# Fitting a nanobody to a Helicobacter HMA domain

The nanobody in this tutorial covers a helix rich in charged side chains and the neighbouring strand of its target, an HMA domain-containing protein from Helicobacter. All structures and outcomes here are computed, and no binding has been measured.

Target sequence: MQITLSVEGMKCGKCVDKIEKFVGEIEGVQMIEVNLEHKNVKVEFENPANEAAIREAILDAGFEVL

Starting nanobody: QVQLQESGGGLVQPGGSLRLSCAASGFTFSDYLMYWVRQAPGEGREWVSVISAYGDHDYYADSVKGRFTIARDNVKNTLYLLMDSLKSDDTAVYYCAAAQGFTRNVEALEHWGQGTQVTVSS

Co-folded model of the target and the binder:
């Protein structure tokens, strides 16, 4: 399964690290691609990971998901 | 020229410990997530561990959790794998690898070392 989420507030390389930390802790996440230029986060995942958990993790990392 | 050179492999008894090192050059080490991958004889490559670019978080395959520790030194451009409580199933060639993004898919890794042999045998 794959989603791409629009994310605001990602300004630097430490933002990438925070996204990786919070989203990477979700069981089933297989790949995380953070694009600072296009302001999006692409995630490949399997059960039990889901979009709601991924959105919550990005919010918990301190960023806005559109 | 990108180089990753592993060292510290060898023969060890079950229950023993080893520390692997990986010296990196030719790229900005602190911009990369660093990985350990292993390949047992006759098997495919198994993703073992990853450490973030800043070194503030890491993840492990279930088969090594609680026994292996990944660490990095961004001043010395060196990656480490501390292996404790080694088992015969840990016998493999261990590779250092790098990518700019988080992945559990070994095919997505961008730079590879030549590997160091770890053999766990009584």
């Amino acid at each position: 399964m794959q989603i791409t989420l629009s994310v605001e507030g990602m300004k630097c390389g430490k933002c990438v690290d925070k996204i990786e930390k919070f989203v990477g802790e979700i069981e089933g996440v297989q790949m995380i691609e953070v694009n600072l230029e296009h302001k999006n986060v692409k995630v490949e995942f399997e059960n039990p990971a889901n979009e709601a958990a991924i959105r919550e993790a990005i919010l918990d990392a301190g960023f806005e998901v559109l | 020229q990108v180089q990753l050179q592993e060292s510290g492999g060898g023969l060890v008894q079950p229950g023993g410990s080893l520390r692997l090192s990986c010296a990196a050059s030719g790229f900005t080490f602190s911009d990369y997530l660093m990985y350990w991958v292993r390949q047992a004889p006759g098997e495919g490559r198994e993703w073992v561990s990853v450490i973030s670019a800043y070194g503030d978080h890491d993840y492990y395959a279930d088969s090594v959790k609680g026994r292996f520790t990944i660490a990095r030194d961004n001043v010395k451009n060196t990656l480490y794998l501390l292996m404790d409580s080694l088992k015969s199933d840990d016998t493999a060639v261990y590779y250092c690898a790098a990518a700019q993004g988080f992945t559990r898919n070994v095919e997505a890794l961008e730079h590879w070392g030549q590997g160091t042999q770890v053999t766990v045998s009584s």

Residues are numbered sequentially along each chain, with no antibody numbering scheme. At the start, the binder's CDR1 and CDR2 loops face the target helix, from about Lys14 to Glu25, while CDR3 runs beside target Gln30, Met31 and Ile32. Each step makes a swap in the working design, the best version so far, and is judged against it.

## 1. H57F

True or false: H57F is predicted to outperform the working design? False, the two roughly tie. His57, in CDR2, rests against Asp17, Glu20 and Lys21 of the target helix. Phenylalanine keeps a flat ring, which may be enough, but its placement is uncertain. Histidine stays.

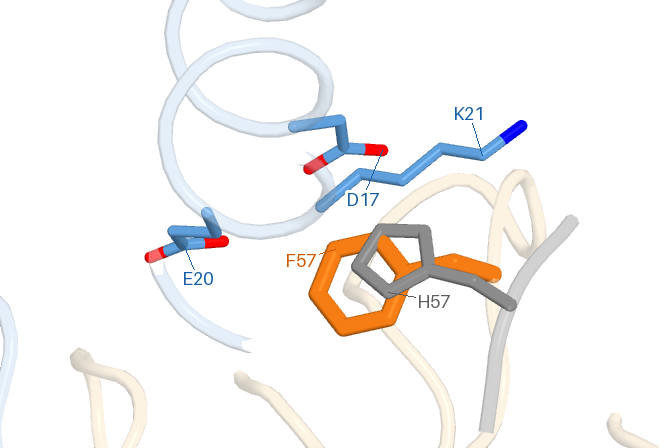
H57F beside target Asp17, Glu20 and Lys21, with the old side chain gray, the new one orange and target residues blue. In every panel, a dashed line is a polar contact in that particular model; the text goes by what most predictions agree on, which may be fewer bonds.

## 2. H57R

Is any binding penalty expected from H57R? Yes, there is a penalty. Arginine might seem suited to target Asp17 and Glu20, but it also brings positive charge to a site beside target Lys21. With no reliable placement, the cause remains open.

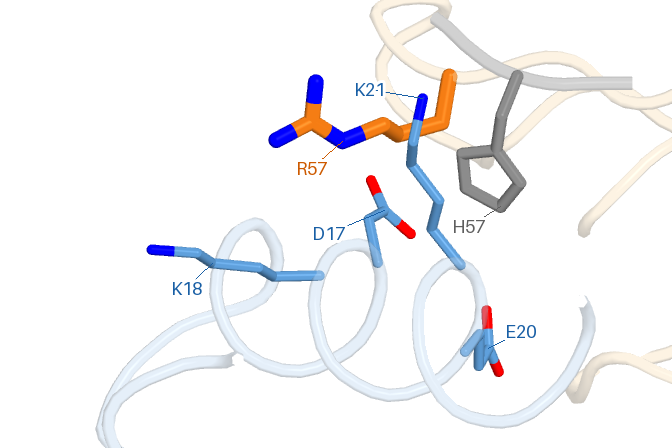
H57R with target Asp17, Lys18, Glu20 and Lys21.

## 3. A53R

Is the A53R version a better binder in the prediction? Yes, it is the better one. Ala53, in CDR2, only grazes target Asp17, whereas arginine forms salt bridges with both Asp17 and Glu20. These acids lie about a helical turn apart, so a long, positive side chain can reach them together. Arg53 joins the working design.

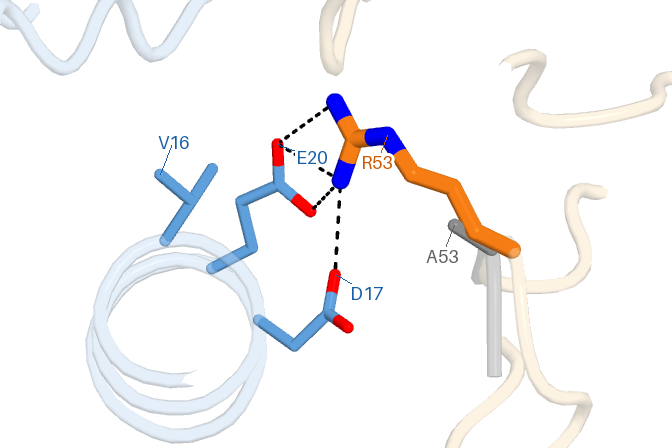
A53R with target Val16, Asp17 and Glu20.

## 4. H57N

Does predicted binding go down after H57N? Yes, it goes down. Asparagine still leans on target Lys21, but trades histidine's packing against Asp17 for a hydrogen bond to that residue's backbone. Binder Tyr59 also loses its bond to the target's Glu25 backbone, although binder Thr103 gains contact with target Met31. The new contacts apparently do not make up for the lost ones.

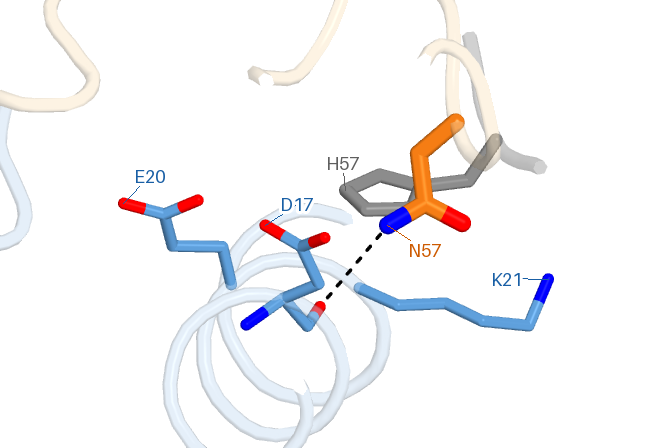
H57N with target Asp17, Glu20 and Lys21.

## 5. R104L

Is R104L modelled as a weaker or stronger partner? Apparently neither. In CDR3, leucine gives up arginine's hydrogen bond to the target's Val29 backbone and its packing against Gln30, but keeps the backbone-to-backbone bond with Gln30. Among other shifts, binder Tyr59 moves its bonding from the backbone of target Lys21 and Glu25 to that of Glu20, and the backbone of binder Phe102 gains a bond to Glu20. Gains and losses may cancel, and Arg104 stays.

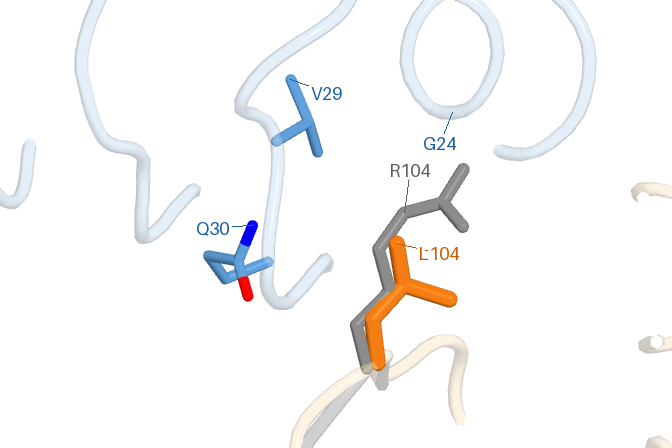
R104L with target Gly24, Val29 and Gln30.

## 6. F102L

True or false: F102L would outperform the working design in computed binding? False, it would underperform. Like phenylalanine, leucine at this CDR3 site sits against target Glu20 and Ile32 and pairs its backbone with Ile32. Elsewhere, binder Thr103 gains contact with target Met31, while binder Tyr59 loses its bond to target Glu25. Perhaps the smaller side chain fills the space between helix and strand less well.

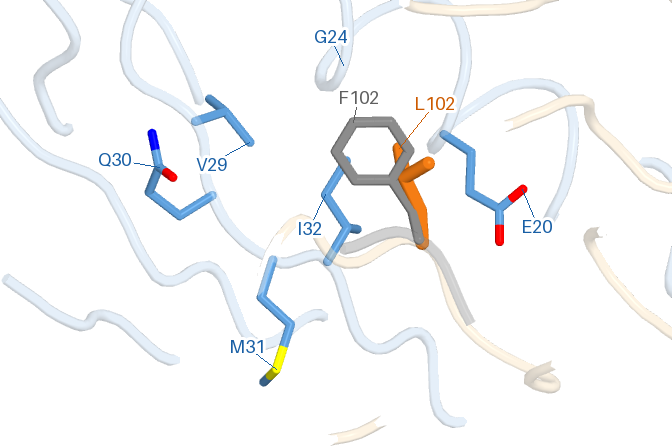
F102L with target Glu20, Gly24, Val29, Gln30, Met31 and Ile32.

## 7. H57Q

Does H57Q carry a predicted binding penalty? Yes, a large one. Histidine lies against target Asp17 and Lys21, while glutamine cannot be placed with confidence. Arginine, asparagine and glutamine all fall short where phenylalanine ties, which suggests that this position prefers an aromatic ring.

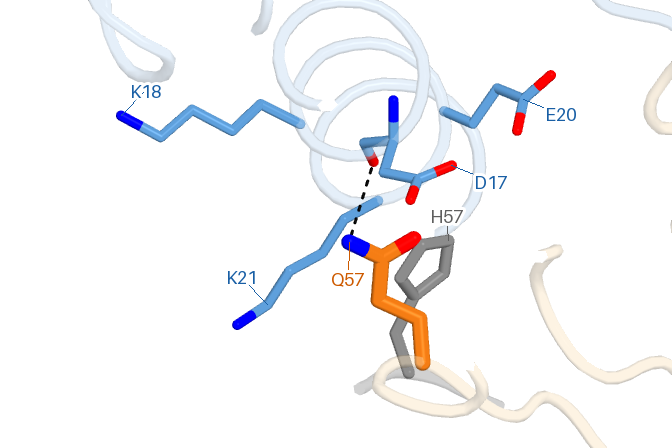
H57Q with target Asp17, Lys18, Glu20 and Lys21.

## 8. F102K

Should we expect a better binder from F102K? No, a much poorer one. Phenylalanine's neighbours on the target include acidic Glu20 but also hydrophobic Ile32. Lysine's position is unresolved, so we can only infer that a flexible, charged chain is a poor substitute for a broad nonpolar ring.

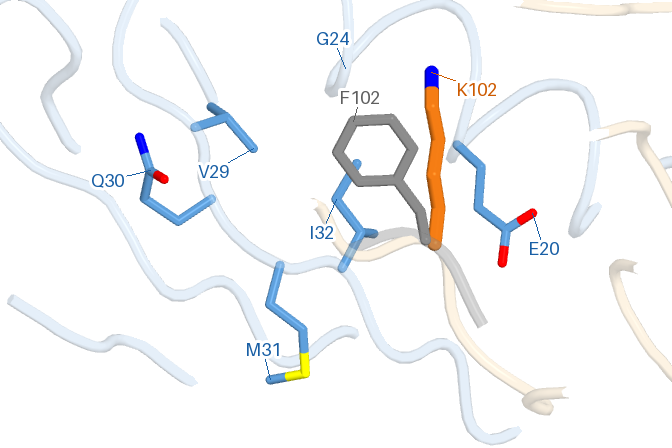
F102K with target Glu20, Gly24, Val29, Gln30, Met31 and Ile32.

## 9. D56T

After D56T, does modelled binding fall? No, it stays level. Asp56, in CDR2, sits near another negative charge, target Asp17. Threonine removes that pairing but hardly reaches target Lys21, and binder Tyr54 loses contact with Asp17. Any relief from repulsion seems small or offset, so Asp56 remains.

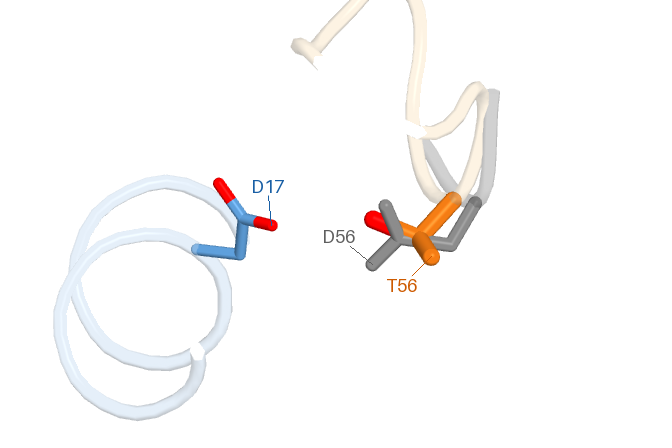
D56T with target Asp17.

## 10. L33T

Does L33T make a weaker or stronger partner in the prediction? Much weaker, it appears. Leu33, in CDR1, rests against target Glu20. Threonine is shorter and more polar and may fail to provide that support, though the modelled arrangement is too uncertain to confirm this.

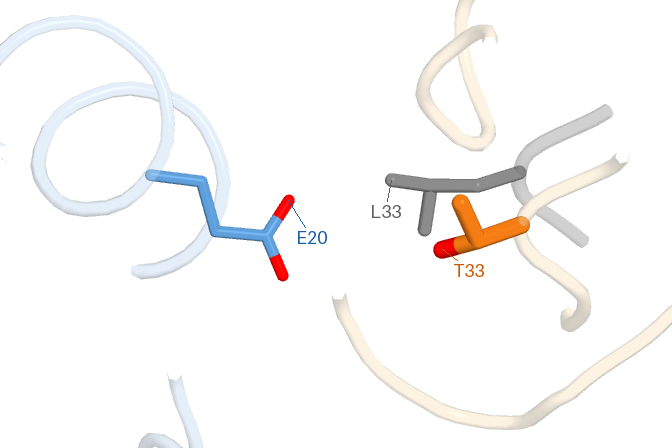
L33T with target Glu20.

## 11. D56E

True or false: D56E is expected to bind better than the working design? False, the two would tie. The longer glutamate reaches target Lys14 for a salt bridge, yet remains near the negative Asp17. Binder Tyr54 loses its packing against Asp17, and binder Tyr59 its bond to target Glu25, which may offset the bridge. The swap is not kept.

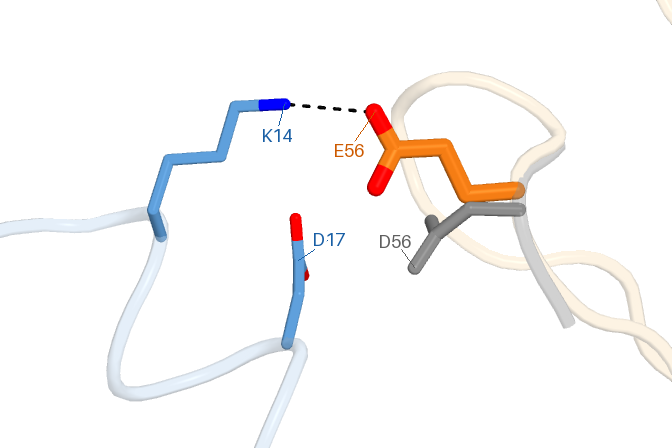
D56E with target Lys14 and Asp17.

## 12. R104V

Is there a computed binding penalty from R104V? Yes, there is. Arg104 bonds to the backbone of target Val29 and Gln30, while valine has no dependable placement. Since leucine ties here, losing the charge is unlikely to be the whole explanation. Valine's shorter reach, or its branching next to the backbone, may matter.

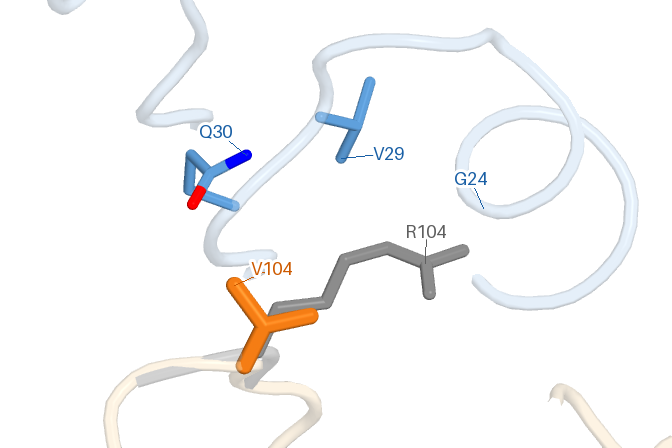
R104V with target Gly24, Val29 and Gln30.

## 13. T103I

Is the T103I version predicted to be a better binder? No, it is a poorer one. Thr103, in CDR3, only brushes target Gln30 and Met31. Isoleucine replaces its hydroxyl with nonpolar bulk, but the resulting geometry is uncertain, and the contacts do not explain the drop.

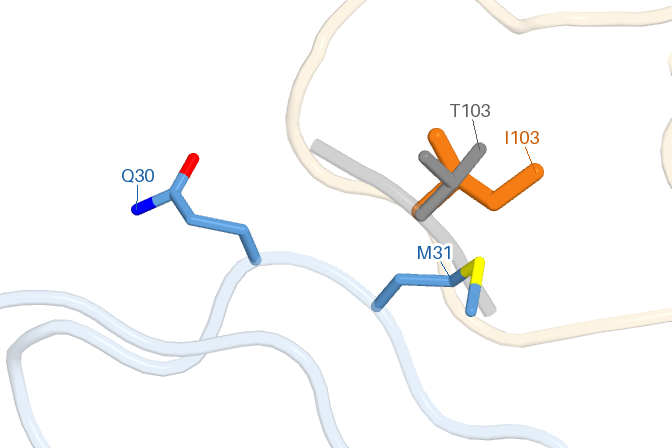
T103I with target Gln30 and Met31.

## 14. H57Y

Does expected binding go down with H57Y? No, it goes up instead. Histidine lies against target Asp17 and Lys21, while tyrosine lies against Glu20 and Lys21 and hydrogen-bonds to Glu20. Binder Tyr54 loses contact with target Asp17.

Tyrosine offers both a ring and a hydroxyl able to reach an acid, a plausible reason for the gain. The phenylalanine tie fits this reading, although that comparison lacks Arg53. Tyr57 is carried forward.

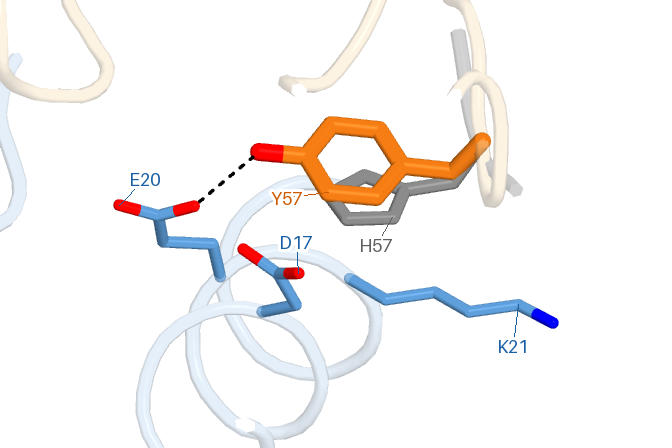
H57Y with target Asp17, Glu20 and Lys21.

## 15. N105R

Is N105R computed to be a weaker or stronger partner? Stronger, it appears. Asn105, in CDR3, scarcely reaches Gln30 and Glu44 on the target's strands. Arginine settles against both and forms a salt bridge with Glu44, while binder Ala108 gains contact with target Met31. As at position 53, length and positive charge seem to turn a near miss into a useful contact. Arg105 enters the working design.

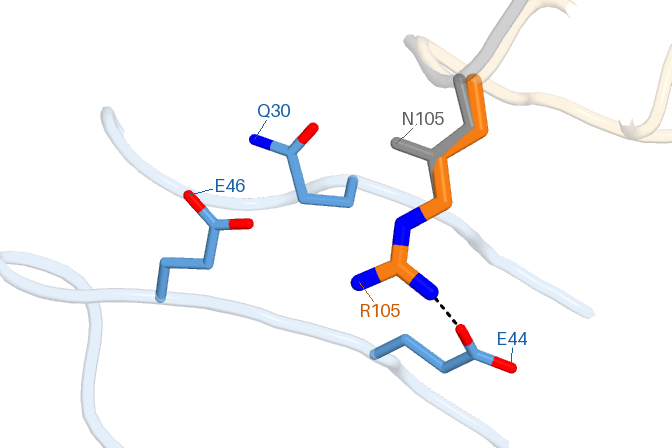
N105R with target Gln30, Glu44 and Glu46.

## 16. T103P

True or false: T103P would beat the working design in predicted binding? False, it would fall far behind. Binder Thr103 now hydrogen-bonds to the backbone of target Gln30. Proline has neither a hydroxyl nor a backbone NH, and it restricts the loop's shape. It may disturb the pairing with the target strand, but no trustworthy structure shows how.

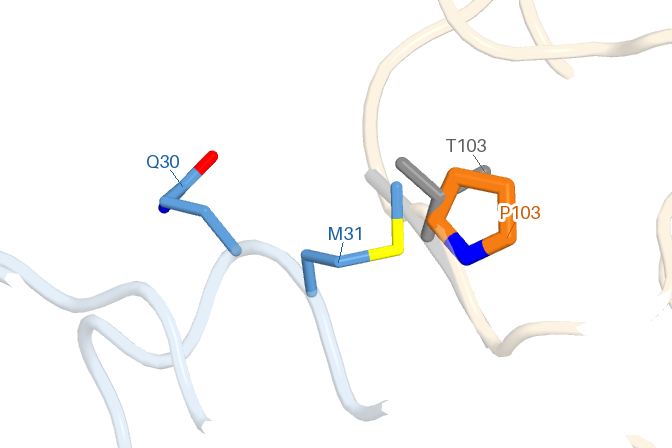
T103P with target Gln30 and Met31.

## 17. F102L

With Tyr57 and Arg105 in place, is any binding penalty predicted from F102L? Yes, a penalty again. Phenylalanine now touches target Glu20, Gly24 and Ile32. Leucine keeps the backbone bond to Ile32 but packs only against Glu20, supporting the idea that the ring's breadth matters.

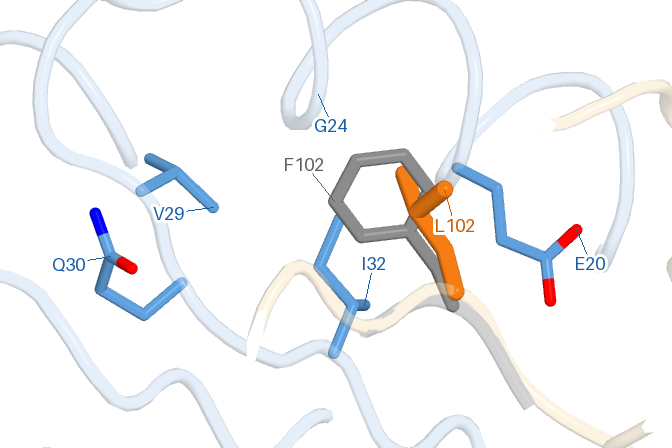
F102L with target Glu20, Gly24, Val29, Gln30 and Ile32.

## 18. R53L

Does R53L give a better binder in the model? No, a far poorer one. The salt bridges to target Asp17 and Glu20 vanish, leaving leucine in faint contact with Asp17, and binder Ala108 loses touch with target Met31. Both alanine and leucine trail arginine here, which points to a need for charge and reach.

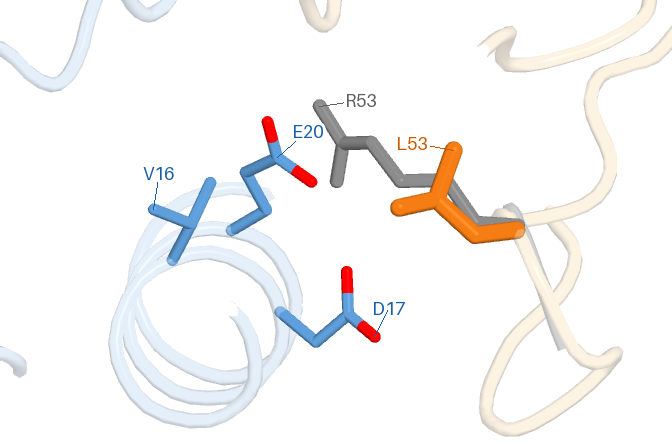
R53L with target Val16, Asp17 and Glu20.

## 19. F102H

Does computed binding drop after F102H? Yes, it drops sharply. Histidine keeps the packing against target Glu20 and Ile32 and the backbone bond to Ile32, but no longer touches Gly24. Binder Arg104 loses its bonds to the backbone of target Gly24 and Val29, and binder Ala108 leaves target Met31. A smaller, more polar ring appears to unsettle other parts of CDR3.

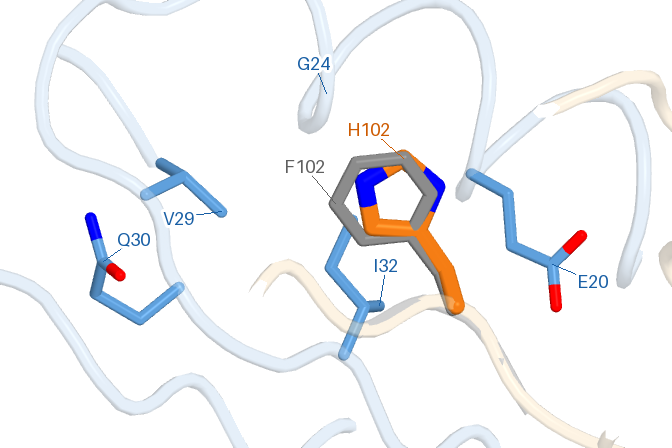
F102H with target Glu20, Gly24, Val29, Gln30 and Ile32.

## What this target wants from a binder

The best design of the series carries A53R/H57Y/N105R. It is predicted to bind far better than the starting nanobody, and its interface is modelled with confidence.

Final nanobody: QVQLQESGGGLVQPGGSLRLSCAASGFTFSDYLMYWVRQAPGEGREWVSVISRYGDYDYYADSVKGRFTIARDNVKNTLYLLMDSLKSDDTAVYYCAAAQGFTRRVEALEHWGQGTQVTVSS

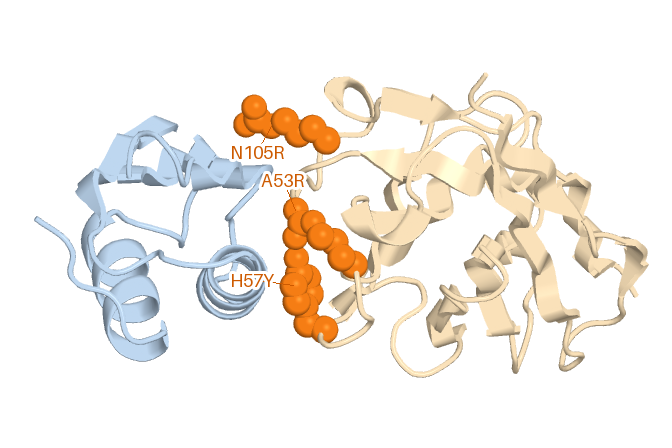
The final complex, with the target pale blue, the binder pale orange and the side chains changed by A53R/H57Y/N105R as orange spheres.

Along the target helix, the predictions favor a long, positive side chain at binder position 53, where arginine bridges Asp17 and Glu20. They favor an aromatic ring at 57, best of all tyrosine with its bond to target Glu20, and leucine over threonine at 33. Binder Tyr59 bonds to the helix backbone, though no swap tests it.

Along the strands, they favor a broad, nonpolar ring at binder position 102, threonine at 103, and arginine at 105 to reach target Glu44. The backbones of binder residues 102 and 104 pair with target Ile32 and Gln30. There is some freedom at 104, where leucine matches arginine, and at 56 in CDR2, where aspartate, threonine and glutamate fare alike.

The predictions argue against small or nonpolar residues at 53, ringless polar ones at 57, isoleucine or proline at 103, and valine at 104. Leucine, histidine and lysine all fall short at 102. A nearby acid is not enough reason to add positive charge, which helps modelled binding where it extends a marginal contact, at 53 and 105, and hurts where it replaces a packed ring, at 57 and 102.